The target is a bacterial chemotaxis protein, possibly a single domain of it.

Target sequence: MKEFIEYLTRQIDAGRDDIMALEKDGRQDDADFAKVRTNIYEVCRTVTNALKDRPNAGAGAVKAQLERFRTAWQAALDKAREHGDARNIVVEETKLAALADVAAHFPEADR

Starting nanobody, numbered sequentially along the chain: QVQLQESGGGLVQAGGSLRLSCAASGSTSDDDWWTWYRQAPGKQREWVATMLPDGEADYASSVEGRFTLSRDNAKNTVYLQMNSLKPEDTAVYYCNLLQDGSLYWGQGTQVTVSS

Predicted starting complex, target first:
Amino acid sequence: MKEFIEYLTRQIDAGRDDIMALEKDGRQDDADFAKVRTNIYEVCRTVTNALKDRPNAGAGAVKAQLERFRTAWQAALDKAREHGDARNIVVEETKLAALADVAAHFPEADR
Amino acid sequence: QVQLQESGGGLVQAGGSLRLSCAASGSTSDDDWWTWYRQAPGKQREWVATMLPDGEADYASSVEGRFTLSRDNAKNTVYLQMNSLKPEDTAVYYCNLLQDGSLYWGQGTQVTVSS
């Protein structure tokens, strides 16, 4: 879990730097989507910190909560597509892509 | 968009108690996550406690048994009751709300515990 939390922290720090650079360049729409992506790493770090030390459920509980987020955001994406809501389609796609990256770095079972 | 207002910080002697409040300006639900963090000068922000959906609470080991979370749903407010305070608890305490995949942060409230 330490390495996972450190990964999330690096992504948050990198995301904050990206946002600042994009805003400096006047690329506000790109900065707004970078904020969405960065927020997902913050969400995942918050959940991980809250759950990691629970007996019998630490990593398993984190993984289950990430799956609940994926399901909810997929439903939100499906709804945005049904209504042709172009901005929210991009928002939900951004959230799901960031979550997929988080899931790809999720640790294997504790050794 | 939700705004959070922390209150209840202050100066207290070691062994004393404080109750922090975090009030949300918008609608909240039992599916929301409420988290307290704290940051002491020169240190990284530290997780303190989280109220999970449906009111279950988890605490950092450094505060377990001394701090208690509670929620007043009618006021969209969570409370952090801090007992047996130690100088090491001195920090700015931040409230955080996770709602529908979005994080909202308060401005923080200072807690100072004198030895």

All structures and outcomes here come from computed predictions of the interface, and none reflects a measured affinity.

The first variant combines the binder swaps W33Q in CDR1 and D58W in CDR2, and is computed to be unfavorable. Neither it nor the starting design docks reliably, so contacts cannot explain the difference. The starting design remains the parent sequence.

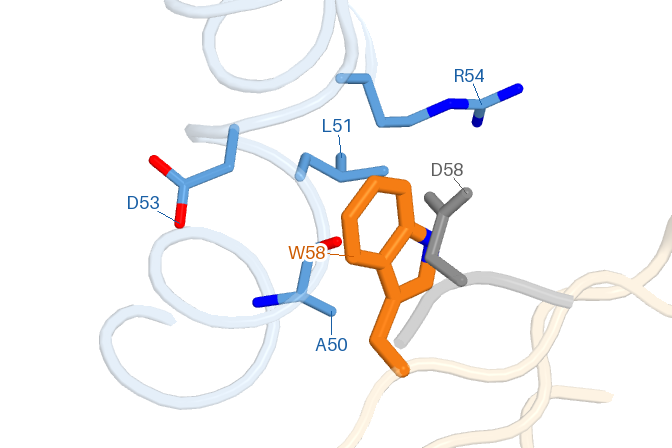
Binder swap D58W near target A50, L51, D53 and R54, with the old side chain gray, the new one orange and target residues blue. In every panel, a dashed line is a polar contact in that particular model; a bond that most other predictions lack is treated as absent in the text.

Pairing D58A with S102W in CDR3 is computed to be strongly favorable. A defined binding mode emerges, with binder A58 against target A50 and binder W102 against target V36 and N39. Removing a charge beside a nonpolar patch and adding a broad aromatic surface could both help. This variant becomes the parent sequence.

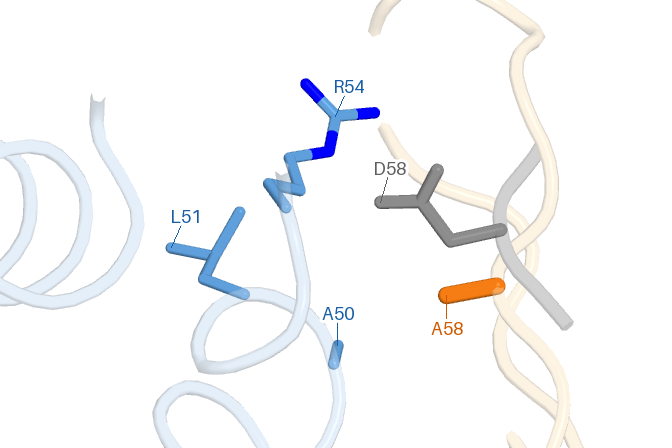
Binder swap D58A near target A50, L51 and R54.

W33F with A58F is computed to be strongly unfavorable. Binder W33 covers target V47, A50, L51 and Q65, whereas phenylalanine reaches only Q65. Binder F58 meets target R54 instead of A50. Both changes give up contact with the same nonpolar patch, a likely source of the loss.

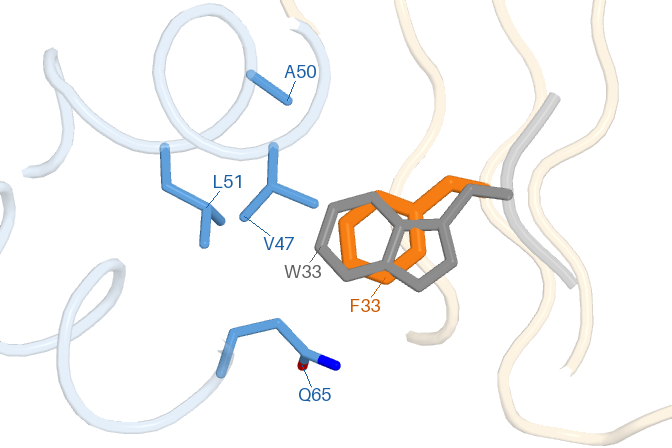
Binder swap W33F near target V47, A50, L51 and Q65.

The variant carrying T35Y in CDR1 and E56Y in CDR2 is also computed to be strongly unfavorable. Binder position 35 still touches target T46, but position 56 trades its salt bridge with target R54 for simple packing, and binder L103 leaves target E42. A new hydrogen bond from binder Q44 to target D13 apparently cannot offset these losses.

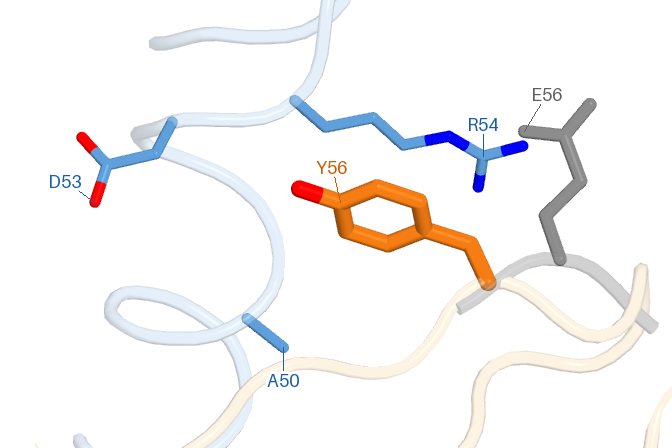
Binder swap E56Y near target A50, D53 and R54.

Together, W102I and L103H in CDR3 are computed to be strongly unfavorable. Binder I102 loses the tryptophan's contact with target V36 and only grazes N39. Binder H103 gives up a backbone hydrogen bond to target N39, while bonding to T46 and the backbone of E42 and V43. Binder W47 also leaves target A50. The added polar contacts seem a poor exchange for nonpolar packing.

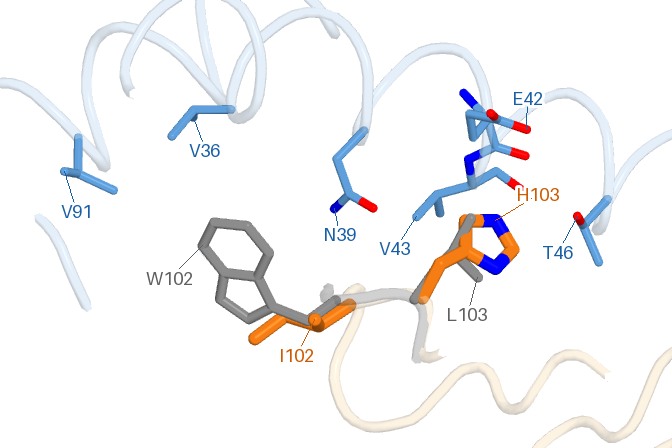
Binder swaps L103H and W102I near target V36, N39, E42, V43 and T46.

For G101I with W102S, the change is computed to be unfavorable. Binder I101 reaches target F69 and W73 but lacks the glycine's backbone hydrogen bond to N39. Binder S102 makes no lasting contact, so losing the tryptophan may outweigh the new packing.

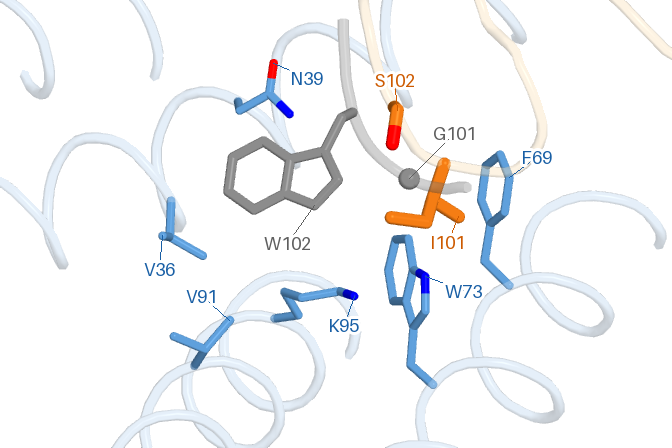
Binder swaps G101I and W102S near target V36, N39, F69 and W73.

D54I in CDR2, combined with L103Y, is computed to be strongly unfavorable. Binder D54 forms a salt bridge with target R54, which isoleucine cannot replace. Binder Y103 lies against target N39 and V43, without the leucine's backbone hydrogen bond or E42 contact. The nanobody shifts, drawing its L98 off target V43 and its W102 off V36, so the cost may be spread across the interface.

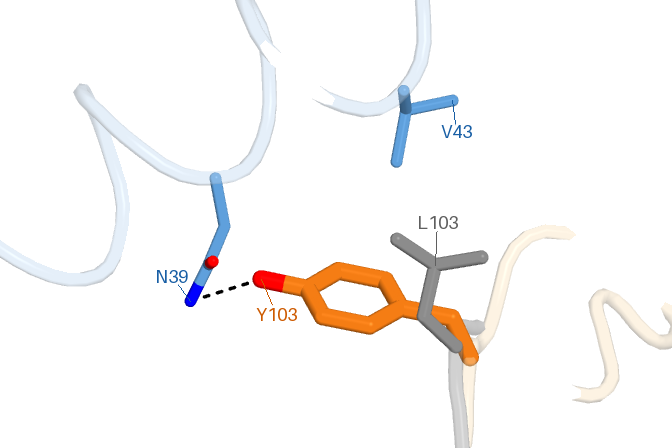
Binder swap L103Y near target N39 and V43, with the parent laid onto the new pose.

The next variant, L52N in CDR2 with G101L, is computed to be unfavorable. Binder position 52 is marginal with either side chain. Like isoleucine, binder L101 contacts target F69 and W73 while losing the backbone bond to N39. Binder W47 and W102 leave target A50 and V36, respectively, suggesting that the new packing comes at the expense of existing contacts.

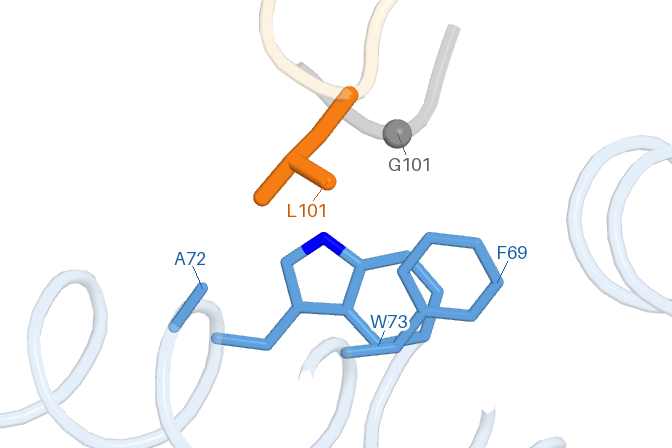
Binder swap G101L near target F69, A72 and W73.

Combining D54R and L103H is computed to be strongly unfavorable. The model no longer places the nanobody with confidence. An arginine replacing binder D54 would face the positive charge of target R54, so repulsion is plausible, although the histidine may also contribute.

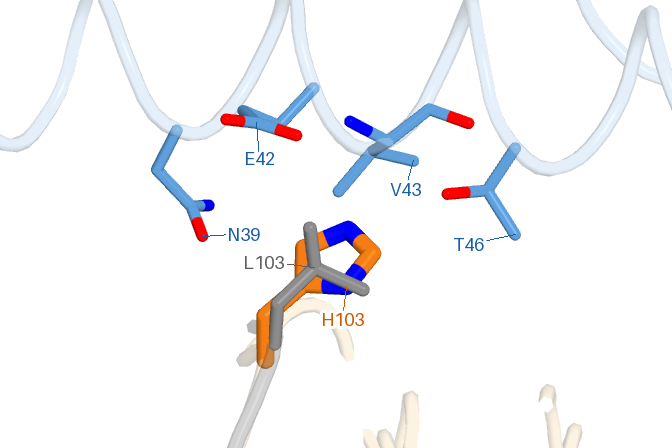
Binder swap L103H near target N39, E42, V43 and T46, with the variant laid onto the parent's pose.

In CDR3, L98K with L103Q is computed to be strongly unfavorable. Binder K98 still touches target V43, but brings a charge toward a nonpolar side chain. Binder Q103 hydrogen-bonds to target N39 and loses the leucine's packing on E42 and V43. The pose moves and binder W47 leaves target A50, consistent with a need for nonpolar cover around V43.

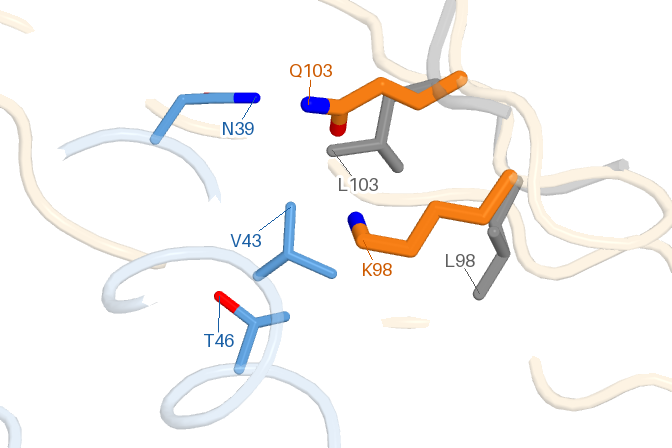
Binder swaps L103Q and L98K near target N39, V43 and T46, with the parent laid onto the new pose.

A variant with A58G and the CDR3 swap D100S is computed to be unfavorable. Glycine removes the methyl group with which binder A58 touches target A50. Binder D100 only brushes target W73 and K95, and serine brushes W73 alone. The missing methyl contact is the clearer loss, though the lost charge near K95 could matter too.

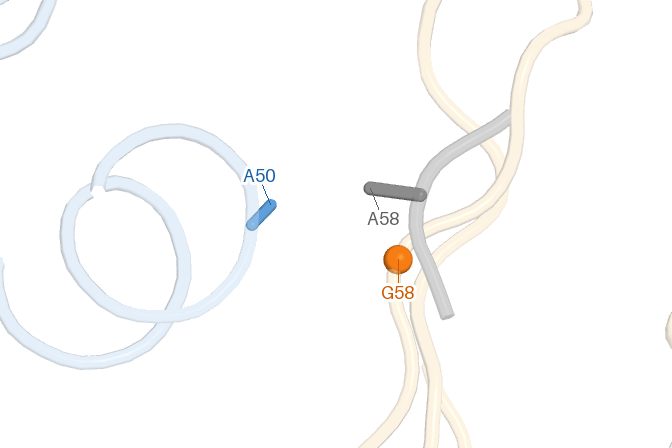
Binder swap A58G near target A50.

With T50Y in CDR2 and D100E, the result is computed to be strongly unfavorable. No reliable docking remains. Binder T50 rests against target A50 in the parent sequence, and a tyrosine may be too large there, but the two swaps are not tested separately.

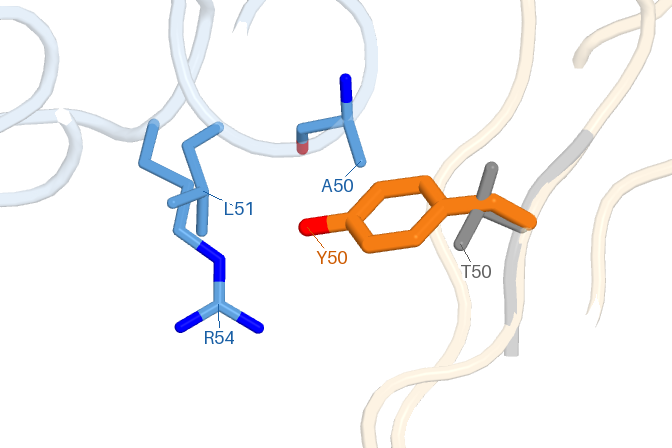
Binder swap T50Y near target A50, L51 and R54, with the variant laid onto the parent's pose.

L52E with L103Q is computed to be unfavorable. Binder E52 turns a marginal contact into a salt bridge with target R54. However, binder Q103 keeps only target V43, losing E42 and the backbone bond to N39, and binder W47 leaves target A50. Any benefit from the extra charge pair appears too small to compensate.

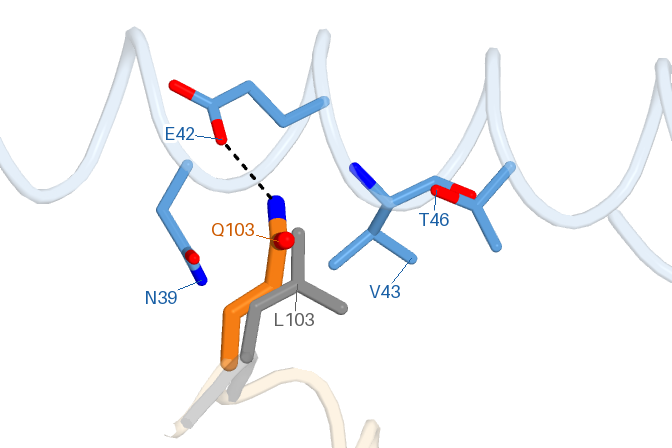
Binder swap L103Q near target N39, E42, V43 and T46.

The pair L52F and W102N is likewise computed to be unfavorable. Binder F52 sits more firmly than leucine against target A50, L51 and R54, but binder N102 has no persistent contact. Giving up the tryptophan's packing on target V36 and N39 is the probable cost.

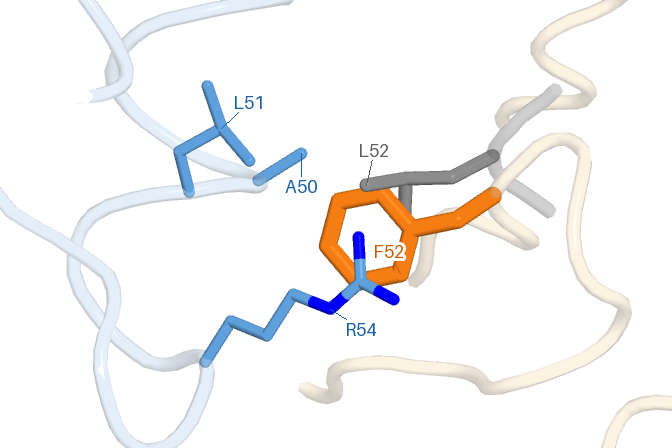
Binder swap L52F near target A50, L51 and R54.

Introducing T50A and G101E is computed to be unfavorable. Binder position 50 still touches target A50. Binder E101 keeps the backbone bond to target N39, adds packing on W73 and K95, and forms a salt bridge with K95, while binder W102 leaves target V36. These mostly added contacts do not readily explain the outcome.

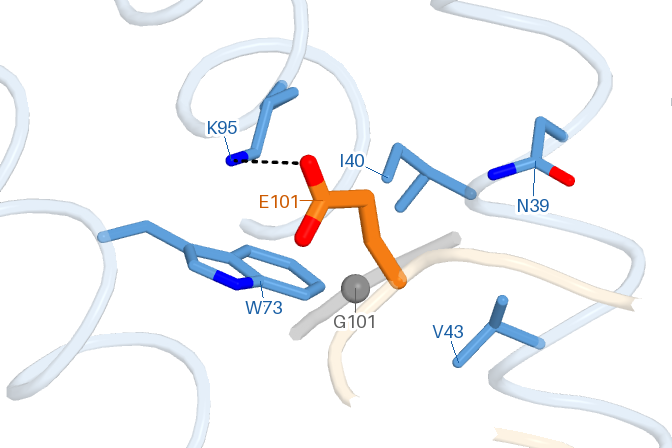
Binder swap G101E near target N39, W73 and K95.

T35R together with D54E is computed to be strongly unfavorable. The predicted complex becomes uncertain. Glutamate preserves the charge of binder D54, which makes the long, charged arginine the likelier problem, since it replaces a compact threonine lying against target T46.

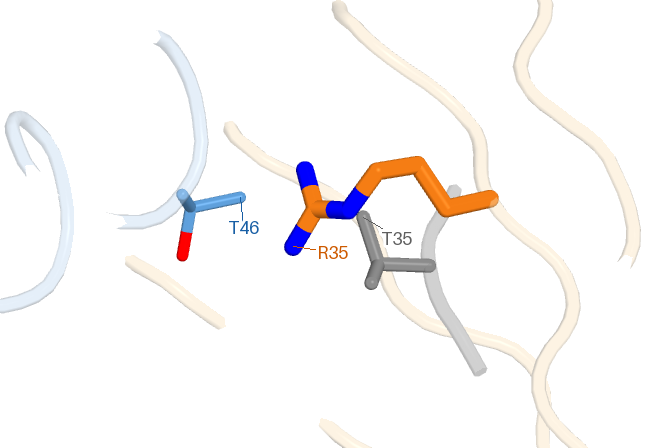
Binder swap T35R near target T46.

The variant with G101S and L103M is computed to be favorable. Binder S101 retains the backbone bond to target N39, contacts W73 and K95, and hydrogen-bonds to K95. Binder M103 loses its own backbone bond to N39 but extends the leucine's packing from target E42 and V43 to T46, as might suit a flexible nonpolar side chain. The bond from binder Q44 to target D13 appears here too. Both swaps enter the parent sequence, and either could account for the gain.

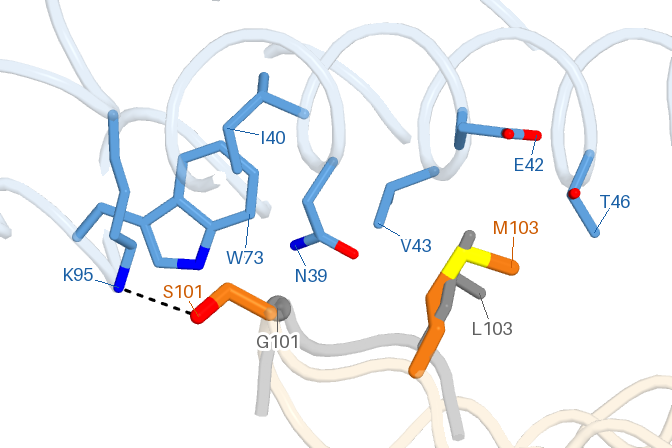
Binder swaps G101S and L103M near target N39, E42, V43, T46, W73 and K95.

Adding N96D and S101F in CDR3 is computed to be favorable. Binder F101 exchanges the serine's hydrogen bonds for packing on target F69, A72 and W73. Binder W102 gains contact with target N39 and K95, and binder Y37 with target R45. Binder N96 has no steady partner, and its replacement puts a negative charge near target E42. Aromatic packing is therefore the more plausible benefit, though it is not isolated. Both swaps are kept.

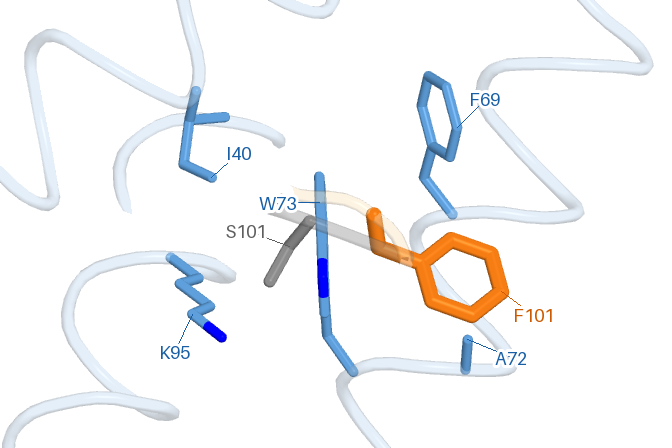
Binder swap S101F near target F69, A72, W73 and K95.

This last variant is the best overall, carrying D58A, N96D, G101F, S102W and L103M relative to the start. It is computed to be strongly favorable compared with the starting design, and its interface is predicted with confidence.

Final nanobody: QVQLQESGGGLVQAGGSLRLSCAASGSTSDDDWWTWYRQAPGKQREWVATMLPDGEAAYASSVEGRFTLSRDNAKNTVYLQMNSLKPEDTAVYYCDLLQDFWMYWGQGTQVTVSS

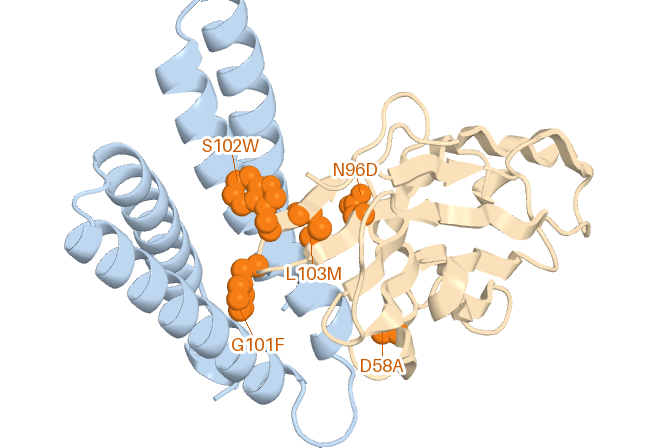
The final complex, with the target pale blue, the binder pale orange and side chains that differ from the start as orange spheres.

Because swaps are always paired, preferences at single positions remain inferences. The predictions favor nonpolar coverage of the target's helices. In CDR3, this means phenylalanine at binder 101 against target F69, A72 and W73, tryptophan at 102 against V36, N39 and K95, and leucine at 98 with methionine at 103 around V43. Around target A50, they favor the large binder residues W33 and W47 alongside compact T50 and A58. Binder T35 and Y37 meet target T46, Q44 bonds to target D13, and an acidic binder 56 pairs with target R54. Binder D54 makes the same pairing in earlier models, though not in the final one.

The predictions argue against replacing binder W33 or W102 with smaller residues, adding bulk at binder 35, 50 or 58, removing the acids near target R54, and placing polar or charged side chains at binder 98 or 103. They favor keeping nonpolar packing intact over trading it for extra hydrogen bonds or salt bridges.